# Side-chain changes in a minibinder against an archaeal thymidylate kinase

The surface covered by this 67-residue minibinder was a mostly helical patch on a probable thymidylate kinase from Archaea. It ran from a helix near the target's N-terminus to a proline-rich stretch at the start of a later helix.

Target sequence: MRAGFVTFEGIDGAGKTTVSRLVLQILRSRGIPAVLTAEPTPGWTGDAVRRSYADDVGPVAESFLFLADRATHLPEIRAHLEAGRVVLCDRYADSTYAYQGVRLAGVVRDPMGFLERVSAPWLLPPDLTVLVRIDPEEGLRRIQDRAGKVRFEDLAFLRRVSKNYAVLARRKGFVVLDGRDPPPEVAARAVAAIEKALTRSTRRGPRARGGTGRGTRARRP

Starting binder: SKEAEYADVFSYLKNAVRENVKNPRKRQALLDELQRASSEPTSAGKYRFFEDDFDAWLDRFEAAAAE

Backbone model:
């Protein structure tokens, strides 16, 4: 298995964090060098993103804070890839497109397209995106189950985010997994997708096969 | 199948503990939890461990592995 950049996406409550942690353990147990990272990052730019939730700095400022934090994350991701590691990333650019795409509605024209165009000149595209999908009602119930309450405004927001993820998932380089399945089953399917995306030979391998199929985006340097 | 996938995941987790946790008491405690969890599926063929306990278990594993 070659080095590759794999992202995990989904609305809150979908189980993507648990799935990504399981995938890390499975890959490592197979002797595959792998690391797990996340956005927002733990550094000061990630702290600025987290603070923007409380201070309500507006959707434009919020969006650029996410982009700035991501830009600071890229050297670390690239260094791991150069070291031959599989990089698993819990949330990445598609989270910003899905969530801030909703927040920017009525503020900028074509919000997801705007964010993608601003990102394209510097973004490191993933080789594979794993979308762990769940109905917004069930996702919200999972995160609020201990509290016992579901707020209507939170549900309406997550429904819109879920629709944005559905649009993004039509692109090449996505695999969509059912977040209602138990985490071990979801993780097993994610590992299979990662193997398919990253084990296919390049000209460096003894048996090179052309890069057609699901991995078209994943083959971009 | 689901049963094969669960068995594979438990095996992967046990191997990860053996390879990465140096403290023998913590290693054995983590392994004992996995063994108990793997031996008692629910009547629905699921494992309560992955719904209720996995994230907390994983936090303890990662902390022990970092020592």
């Amino acid at each position: 298995m070659r080095a590759g950049f794999v992202t995990f996406e989904g609305i809150d409550g979908a189980g993507k964090t648990t799935v990504s942690r399981l995938v890390l353990q499975i890959l490592r147990s197979r002797g595959i060098p792998a690391v797990l990272t996340a956005e927002p990052t733990p550094g000061w730019t990630g702290d600025a993103v987290r603070r923007s939730y409380a201070d309500d700095v507006g959707p434009v400022a919020e969006s650029f804070l996410f982009l700035a934090d991501r830009a600071t994350h890229l050297p670390e991701i690239r260094a791991h890839l150069e070291a031959g590691r599989v990089v698993l990333c819990d949330r990445y650019a598609d989270s910003t497109y899905a969530y801030q795409g909703v927040r920017l509605a009525g503020v900028v024209r074509d919000p997801m397209g705007f964010l993608e165009r601003v990102s394209a000149p510097w973004l490191l595209p993933p080789d594979l995106t794993v979308l762990v999908r769940i109905d917004p009602e069930e996702g919200l119930r999972r995160i609020q189950d201990r509290a016992g309450k579901v707020r209507f405004e939170d549900l309406a927001f997550l429904r819109r985010v879920s629709k944005n993820y559905a649009v993004l998932a039509r692109r090449k380089g996505f695999v969509v997994l059912d977040g209602r399945d138990p985490p071990p089953e979801v993780a097993a399917r994610a590992v299979a997708a990662i193997e398919k995306a990253l084990t296919r030979s390049t000209r460096r391998g003894p048996r090179a096969r052309g890069g057609t199929g699901r991995g078209t985006r994943a083959r971009r340097p | 199948s689901k049963e094969a996938e669960y068995a594979d995941v438990f095996s992967y987790l046990k191997n990860a503990v053996r390879e990465n946790v140096k403290n023998p008491r913590k290693r054995q405690a983590l392994l004992d939890e996995l063994q108990r969890a793997s031996s008692e599926p629910t009547s629905a063929g699921k494992y309560r461990f992955f719904e209720d306990d996995f994230d907390a278990w994983l936090d303890r594993f990662e902390a022990a592995a970092a020592e």

All structures and changes in binding described here were predicted, and none was measured. Binder helix 1 lay against target Gln25, Ile26 and Ser29, helix 3 lay against target Thr18, Arg21 and Leu22, and both reached target Pro184. Each variant was made from, and compared with, the template, meaning the best design so far.

## p.Tyr12Ile

Tyr12, on binder helix 1, rested on target Ile26 and Ser29 and hydrogen-bonded to target Arg30. Where p.Tyr12Ile was made, predicted affinity climbed sharply, and the variant became the template.

Isoleucine kept the packing without the hydrogen bond, while binder Tyr47 gained contact with target Pro182 and binder Phe54 with target Arg21. The smaller side chain may have let the whole binder settle closer.

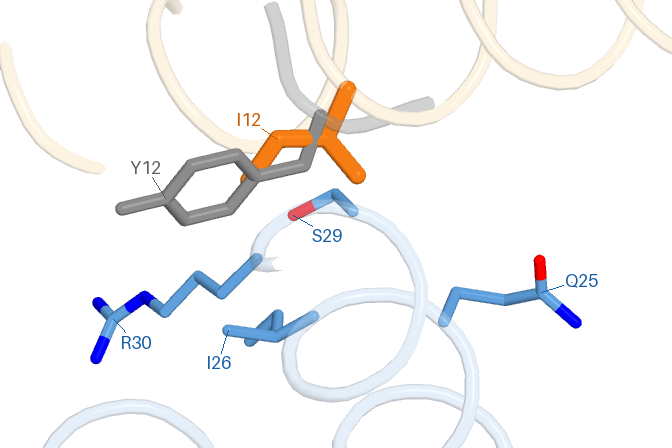
The p.Tyr12Ile site, with the old side chain in gray, the new one in orange, and target Gln25, Ile26, Ser29 and Arg30 in blue. The close-ups each come from a single predicted structure, whose polar contacts are dashed; the text goes by what most predictions agree on, which may be fewer bonds.

## p.Glu62Thr

Binder Glu62, on helix 3, formed a salt bridge with target Arg21. Given p.Glu62Thr, expected binding was greatly diminished, and the change was dropped.

The binder could not be placed reliably, so there were no new contacts to read. The lost charge or threonine's poor fit in helices could have been responsible.

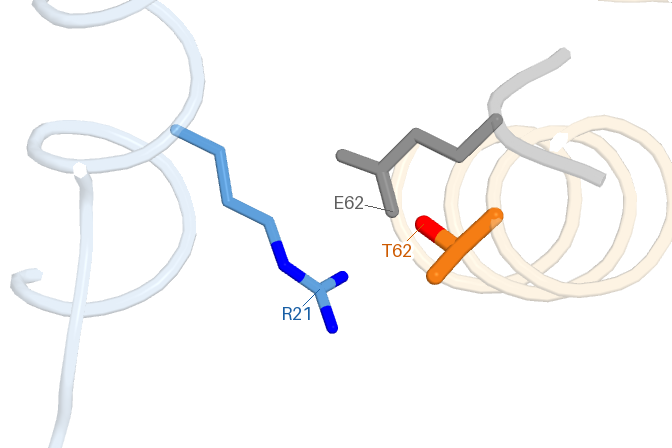
The p.Glu62Thr site with target Arg21.

## p.Leu58Tyr

Binder Leu58, a turn earlier, lay against target Arg21 and Gln25. Once p.Leu58Tyr was in the sequence, computed affinity was much higher, and the change was carried forward.

Tyrosine kept both contacts and hydrogen-bonded to target Gln25. Binder Ile12 and Leu13 also reached target Gln25 and Leu22, respectively, although binder Glu62 lost its salt bridge in this structure. A broad ring probably covered the long arginine and glutamine side chains better than leucine had.

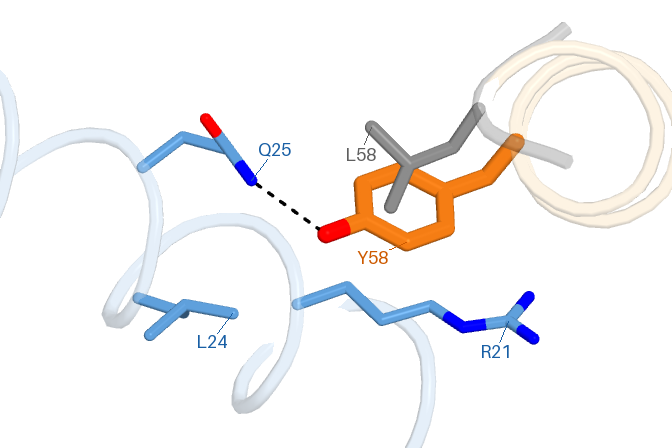
The p.Leu58Tyr site with target Arg21, Leu24 and Gln25.

## p.Tyr58Phe

This change removed the hydroxyl from binder Tyr58, the hydrogen-bonding partner of target Gln25. With p.Tyr58Phe, the modelled complex seemed about as tightly bound, and the template kept tyrosine.

Phenylalanine still covered target Arg21 and Gln25, suggesting that the ring mattered more than the hydrogen bond.

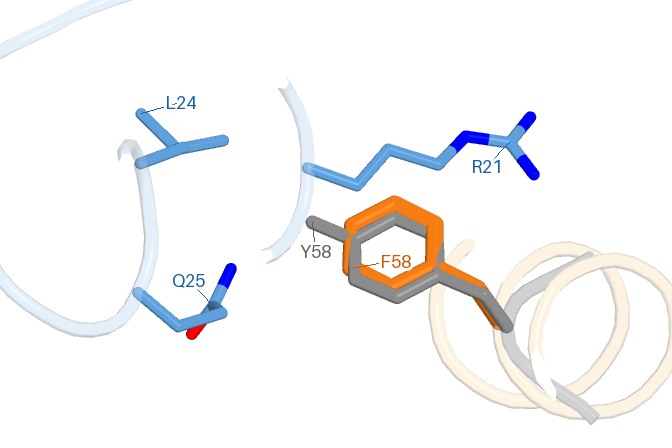
The p.Tyr58Phe site with target Arg21, Leu24 and Gln25.

## p.Asp55Ser

Binder Asp55, on helix 3, hydrogen-bonded to target Thr18 and held target Arg21 through a salt bridge and a backbone hydrogen bond. In the predictions, p.Asp55Ser tended to leave binding alone, and it was not kept.

Only the backbone bond survived, so the carboxylate apparently added little, perhaps because its interactions barely repaid the cost of shedding water.

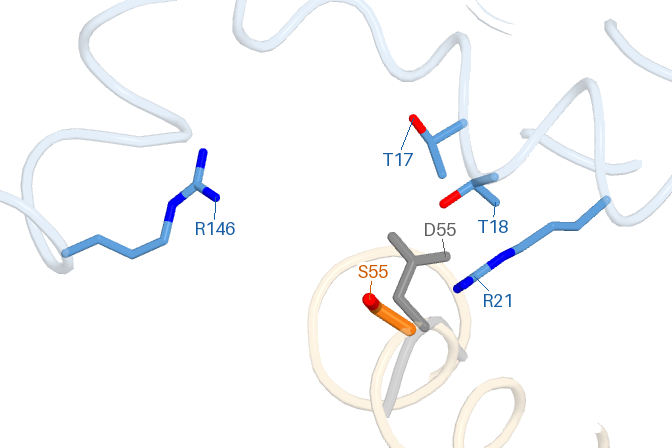
The p.Asp55Ser site with target Thr17, Thr18, Arg21 and Arg146.

## p.Ala16Asn

Binder Ala16, on helix 1, only grazed target Gln25. The p.Ala16Asn change left predicted affinity essentially as it was, and the template stood.

Asparagine hydrogen-bonded to the side chain and backbone of target Gln25, and binder Phe61 closed on the same residue, while binder Lys2 lost contact with target Glu185. The new bonds may simply have replaced bonds to water.

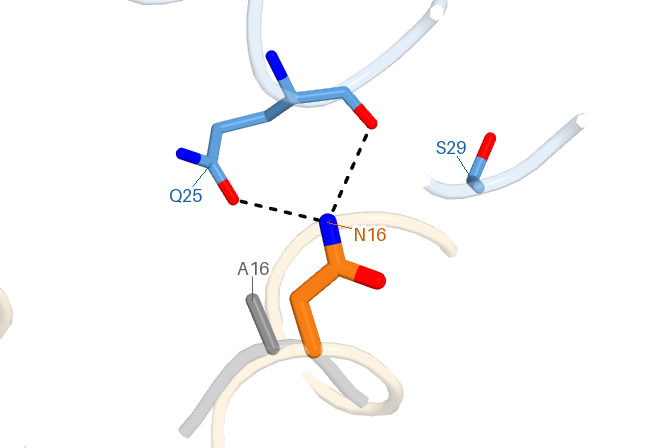
The p.Ala16Asn site with target Gln25 and Ser29.

## p.Phe54Ser

Binder Phe54, on helix 3, lay across target Thr18, Arg21 and Leu22. Where p.Phe54Ser was made, predicted affinity fell steeply, so phenylalanine stayed.

Serine only brushed target Thr18, and binder Tyr47 and Lys2 also lost their packing against the target. Removing the ring probably left a hydrophobic gap that a small polar group could not fill.

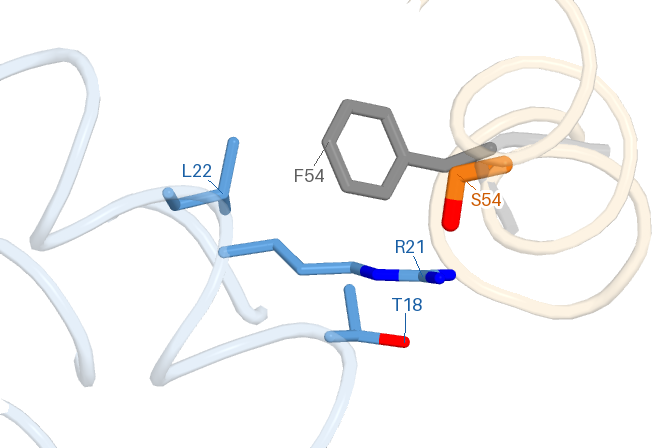
The p.Phe54Ser site with target Thr18, Arg21 and Leu22.

## p.Val9Met

Binder Val9, on helix 1, touched target Pro184. Given p.Val9Met, expected binding was practically unaltered, and valine was retained.

Methionine reached target Leu22 and Ile26 as well as Pro184. The cost of ordering a flexible side chain may have offset the extra contact.

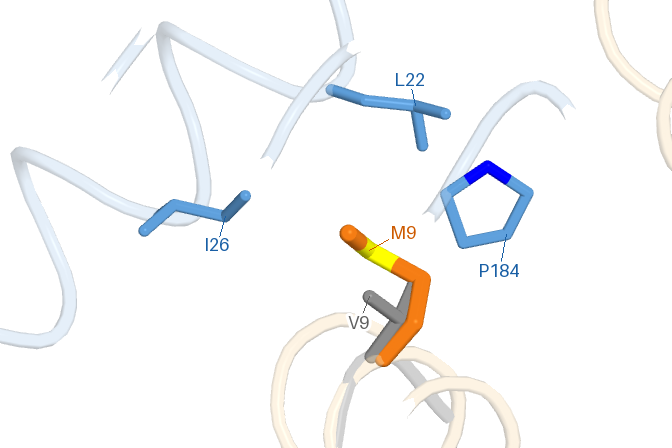
The p.Val9Met site with target Leu22, Ile26 and Pro184.

## p.Glu5Leu/p.Tyr47Gln/p.Glu51Met

On binder helix 1, Glu5 skimmed target Glu185 and Ala188. On binder helix 3, Tyr47 rested on target Pro182 and Pro183, and Glu51 scarcely reached target Arg142 and Pro183. Once p.Glu5Leu/p.Tyr47Gln/p.Glu51Met was in the sequence, computed affinity was higher, and this variant became the template.

Leucine packed against target Pro184 and Glu185, glutamine kept target Pro182, and methionine settled on target Arg142 and Pro183. Binder Lys2 gained a salt bridge to target Glu185. Nonpolar cover for the prolines and relief of charge repulsion near that glutamate were both plausible reasons, but no single change could be credited.

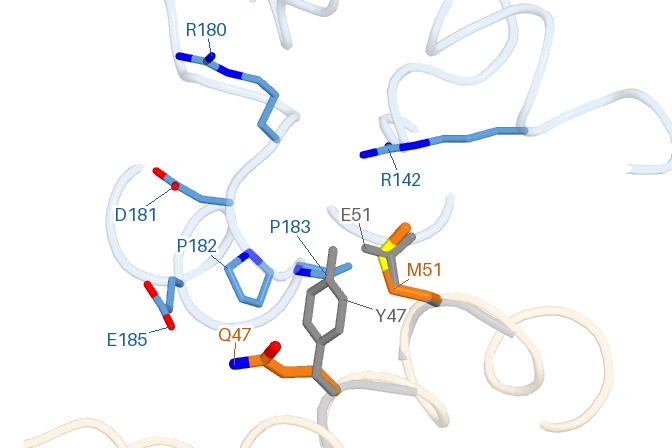
The p.Tyr47Gln/p.Glu51Met sites with target Arg142, Pro182, Pro183 and their neighbours.

## p.Tyr58Val

Binder Tyr58 covered target Arg21 and Gln25, hydrogen-bonding to the latter. With p.Tyr58Val, the modelled complex seemed more loosely bound, and the variant was set aside.

Valine reached only target Arg21, while binder Met51 and Asp55 lost packing on target Arg142 and Thr18, respectively. Together with the leucine and phenylalanine results, this suggested a preference for a large, flat side chain.

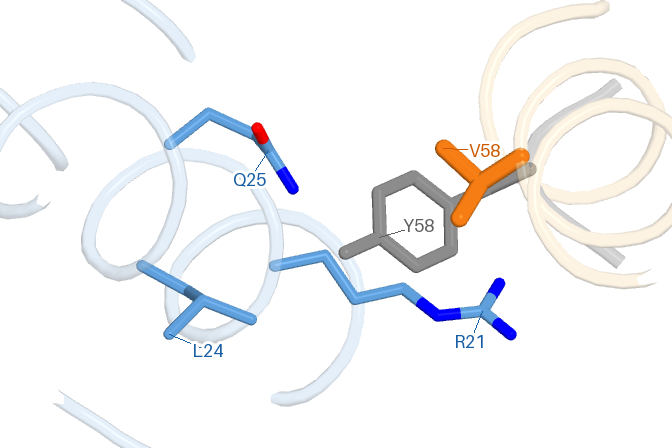
The p.Tyr58Val site with target Arg21, Leu24 and Gln25.

## p.Ala29Glu/p.Gln47Ala/p.Met51Tyr

Binder Ala29, on helix 2, had no consistent target contact. Binder Gln47 touched target Pro182, and binder Met51 touched target Arg142 and Pro183. Taken together, p.Ala29Glu/p.Gln47Ala/p.Met51Tyr tended to leave predicted binding alone, and none of the changes was adopted.

Glutamate found no lasting partner, and alanine still met target Pro182. Tyrosine lay on target Pro182 and Pro183 and hydrogen-bonded to the backbone of target Arg180. This edge seemed tolerant, though opposing effects could have cancelled.

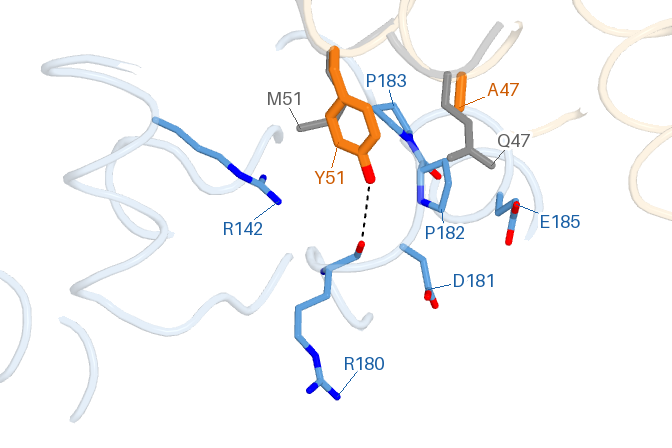
The p.Gln47Ala/p.Met51Tyr sites with target Arg142, Arg180, Pro182, Pro183 and their neighbours.

## p.Leu5Lys

Binder Leu5 sat against target Pro184 and Glu185. The p.Leu5Lys change left computed affinity about where it was, so leucine remained.

Lysine lay along target Glu185 and Ala188 without forming a salt bridge, and binder Lys2 lost its own. A complementary charge here apparently offered no net advantage.

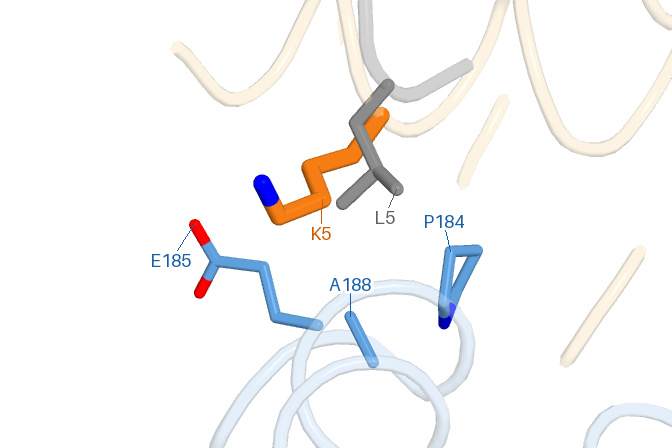
The p.Leu5Lys site with target Pro184, Glu185 and Ala188.

## p.Asp55Glu

In this template, binder Asp55 packed against target Thr18 and kept its polar bonds to that residue and target Arg21. Where p.Asp55Glu was made, predicted affinity was preserved, and the template did not change.

Glutamate retained the salt bridge, packed against both residues and bonded to the threonine's backbone and side chain. The absence of a gain fitted a position that contributed little.

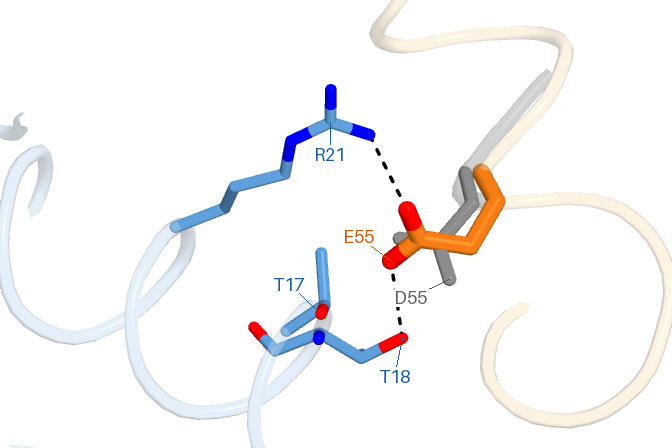
The p.Asp55Glu site with target Thr17, Thr18 and Arg21.

## p.Phe61Ile

Binder Phe61, late in helix 3, made only glancing contact with target Gln25. Given p.Phe61Ile, expected binding was severely diminished, and the change was discarded.

Isoleucine had no steady contact with the target, but so small a local loss hardly explained the result. Farther away, binder Ile12 left target Ile26 and Ser29, and binder Lys2 lost its salt bridge. The ring may have braced the binder's own helices, holding helix 1 in position.

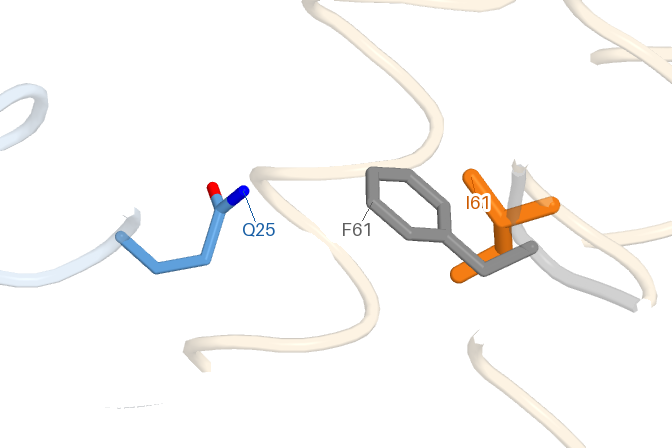
The p.Phe61Ile site with target Gln25.

## p.Asp55Leu

Here binder Asp55, the polar partner of target Thr18 and Arg21, gave way to a hydrocarbon side chain. Once p.Asp55Leu was in the sequence, computed affinity was essentially unchanged, and aspartate stayed.

Leucine packed against target Thr17, Thr18 and Arg21 and kept the backbone hydrogen bond. As with serine, the salt bridge appeared dispensable.

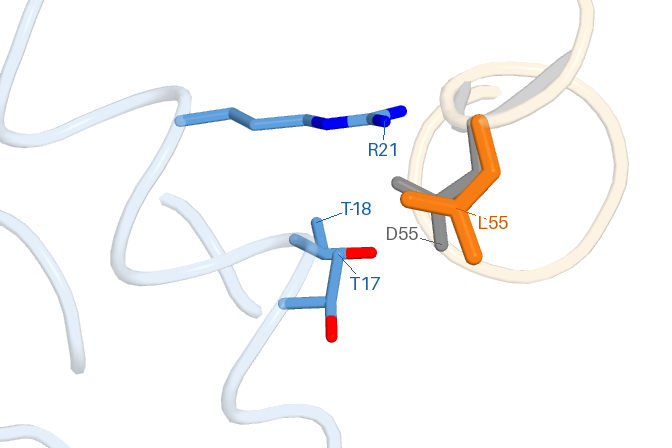
The p.Asp55Leu site with target Thr17, Thr18 and Arg21.

## p.Leu5His

Binder Leu5, resting on target Pro184 and Glu185, was exchanged for a polar ring. With p.Leu5His, the modelled complex seemed about as tightly bound, and the template was retained.

Histidine kept both contacts and added target Ala188. Binder Val9 gained contact with target Pro184, while binder Lys2 lost its salt bridge. The position seemed to accept quite different side chains.

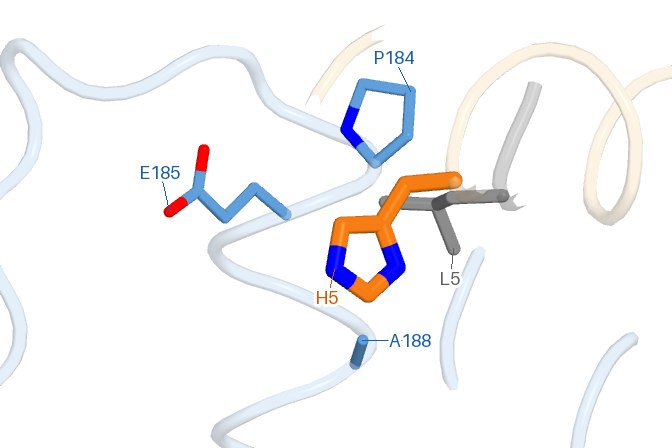
The p.Leu5His site with target Pro184, Glu185 and Ala188.

## p.Phe50Glu

Binder Phe50, on helix 3, spanned target Leu22, Pro183 and Pro184. In the predictions, p.Phe50Glu tended to worsen binding, and it was not carried forward.

Glutamate made no persistent contact. Binder Phe49 met target Pro184 and binder Met51 met target Thr18, evidently without making up the loss. A carboxylate was probably a poor match for this nonpolar junction between target helices.

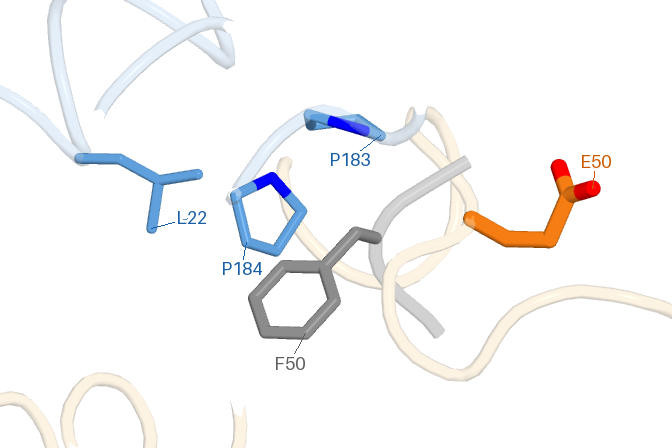
The p.Phe50Glu site with target Leu22, Pro183 and Pro184.

## p.Glu5Leu/p.Tyr12Ile/p.Tyr47Gln/p.Glu51Met/p.Leu58Tyr in the whole complex

The best design overall carried these five retained changes and was predicted to bind far better than the start, with a confidently modelled interface.

Final binder: SKEALYADVFSILKNAVRENVKNPRKRQALLDELQRASSEPTSAGKQRFFMDDFDAWYDRFEAAAAE

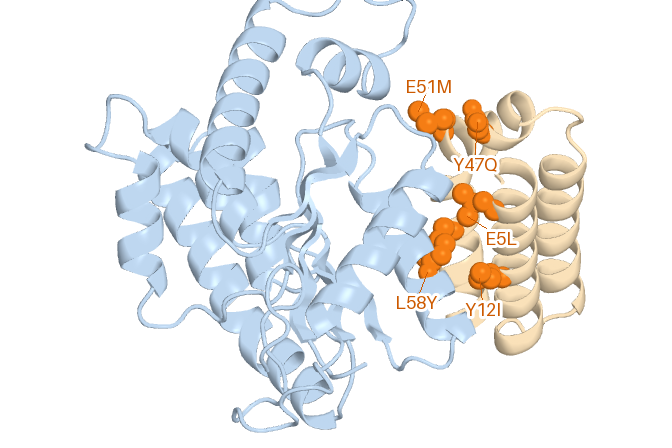
The whole final complex, with the target in pale blue, the binder in pale orange and side chains that differ from the start as orange spheres.

Against this target, the predictions favored an aromatic face on binder helix 3. It comprised Phe50 between target Leu22 and the prolines, Phe54 across target Thr18, Arg21 and Leu22, and tyrosine or phenylalanine at position 58 over target Arg21 and Gln25. On binder helix 1, they preferred compact isoleucine to tyrosine at position 12, facing target Ile26 and Ser29. They also favored keeping binder Phe61, probably as structural support, and Glu62, which again formed a salt bridge with target Arg21 in the final complex.

Around the target's prolines, binder Leu5, Gln47 and Met51 were favored as a group, although alternatives were tolerated. Binder position 55 accepted small, acidic or hydrophobic side chains, and extra contacts from positions 9 and 16 brought no predicted gain. The choices to avoid in the binder were serine at 54, glutamate at 50, a smaller aliphatic side chain at 58 or 61, and threonine at 62.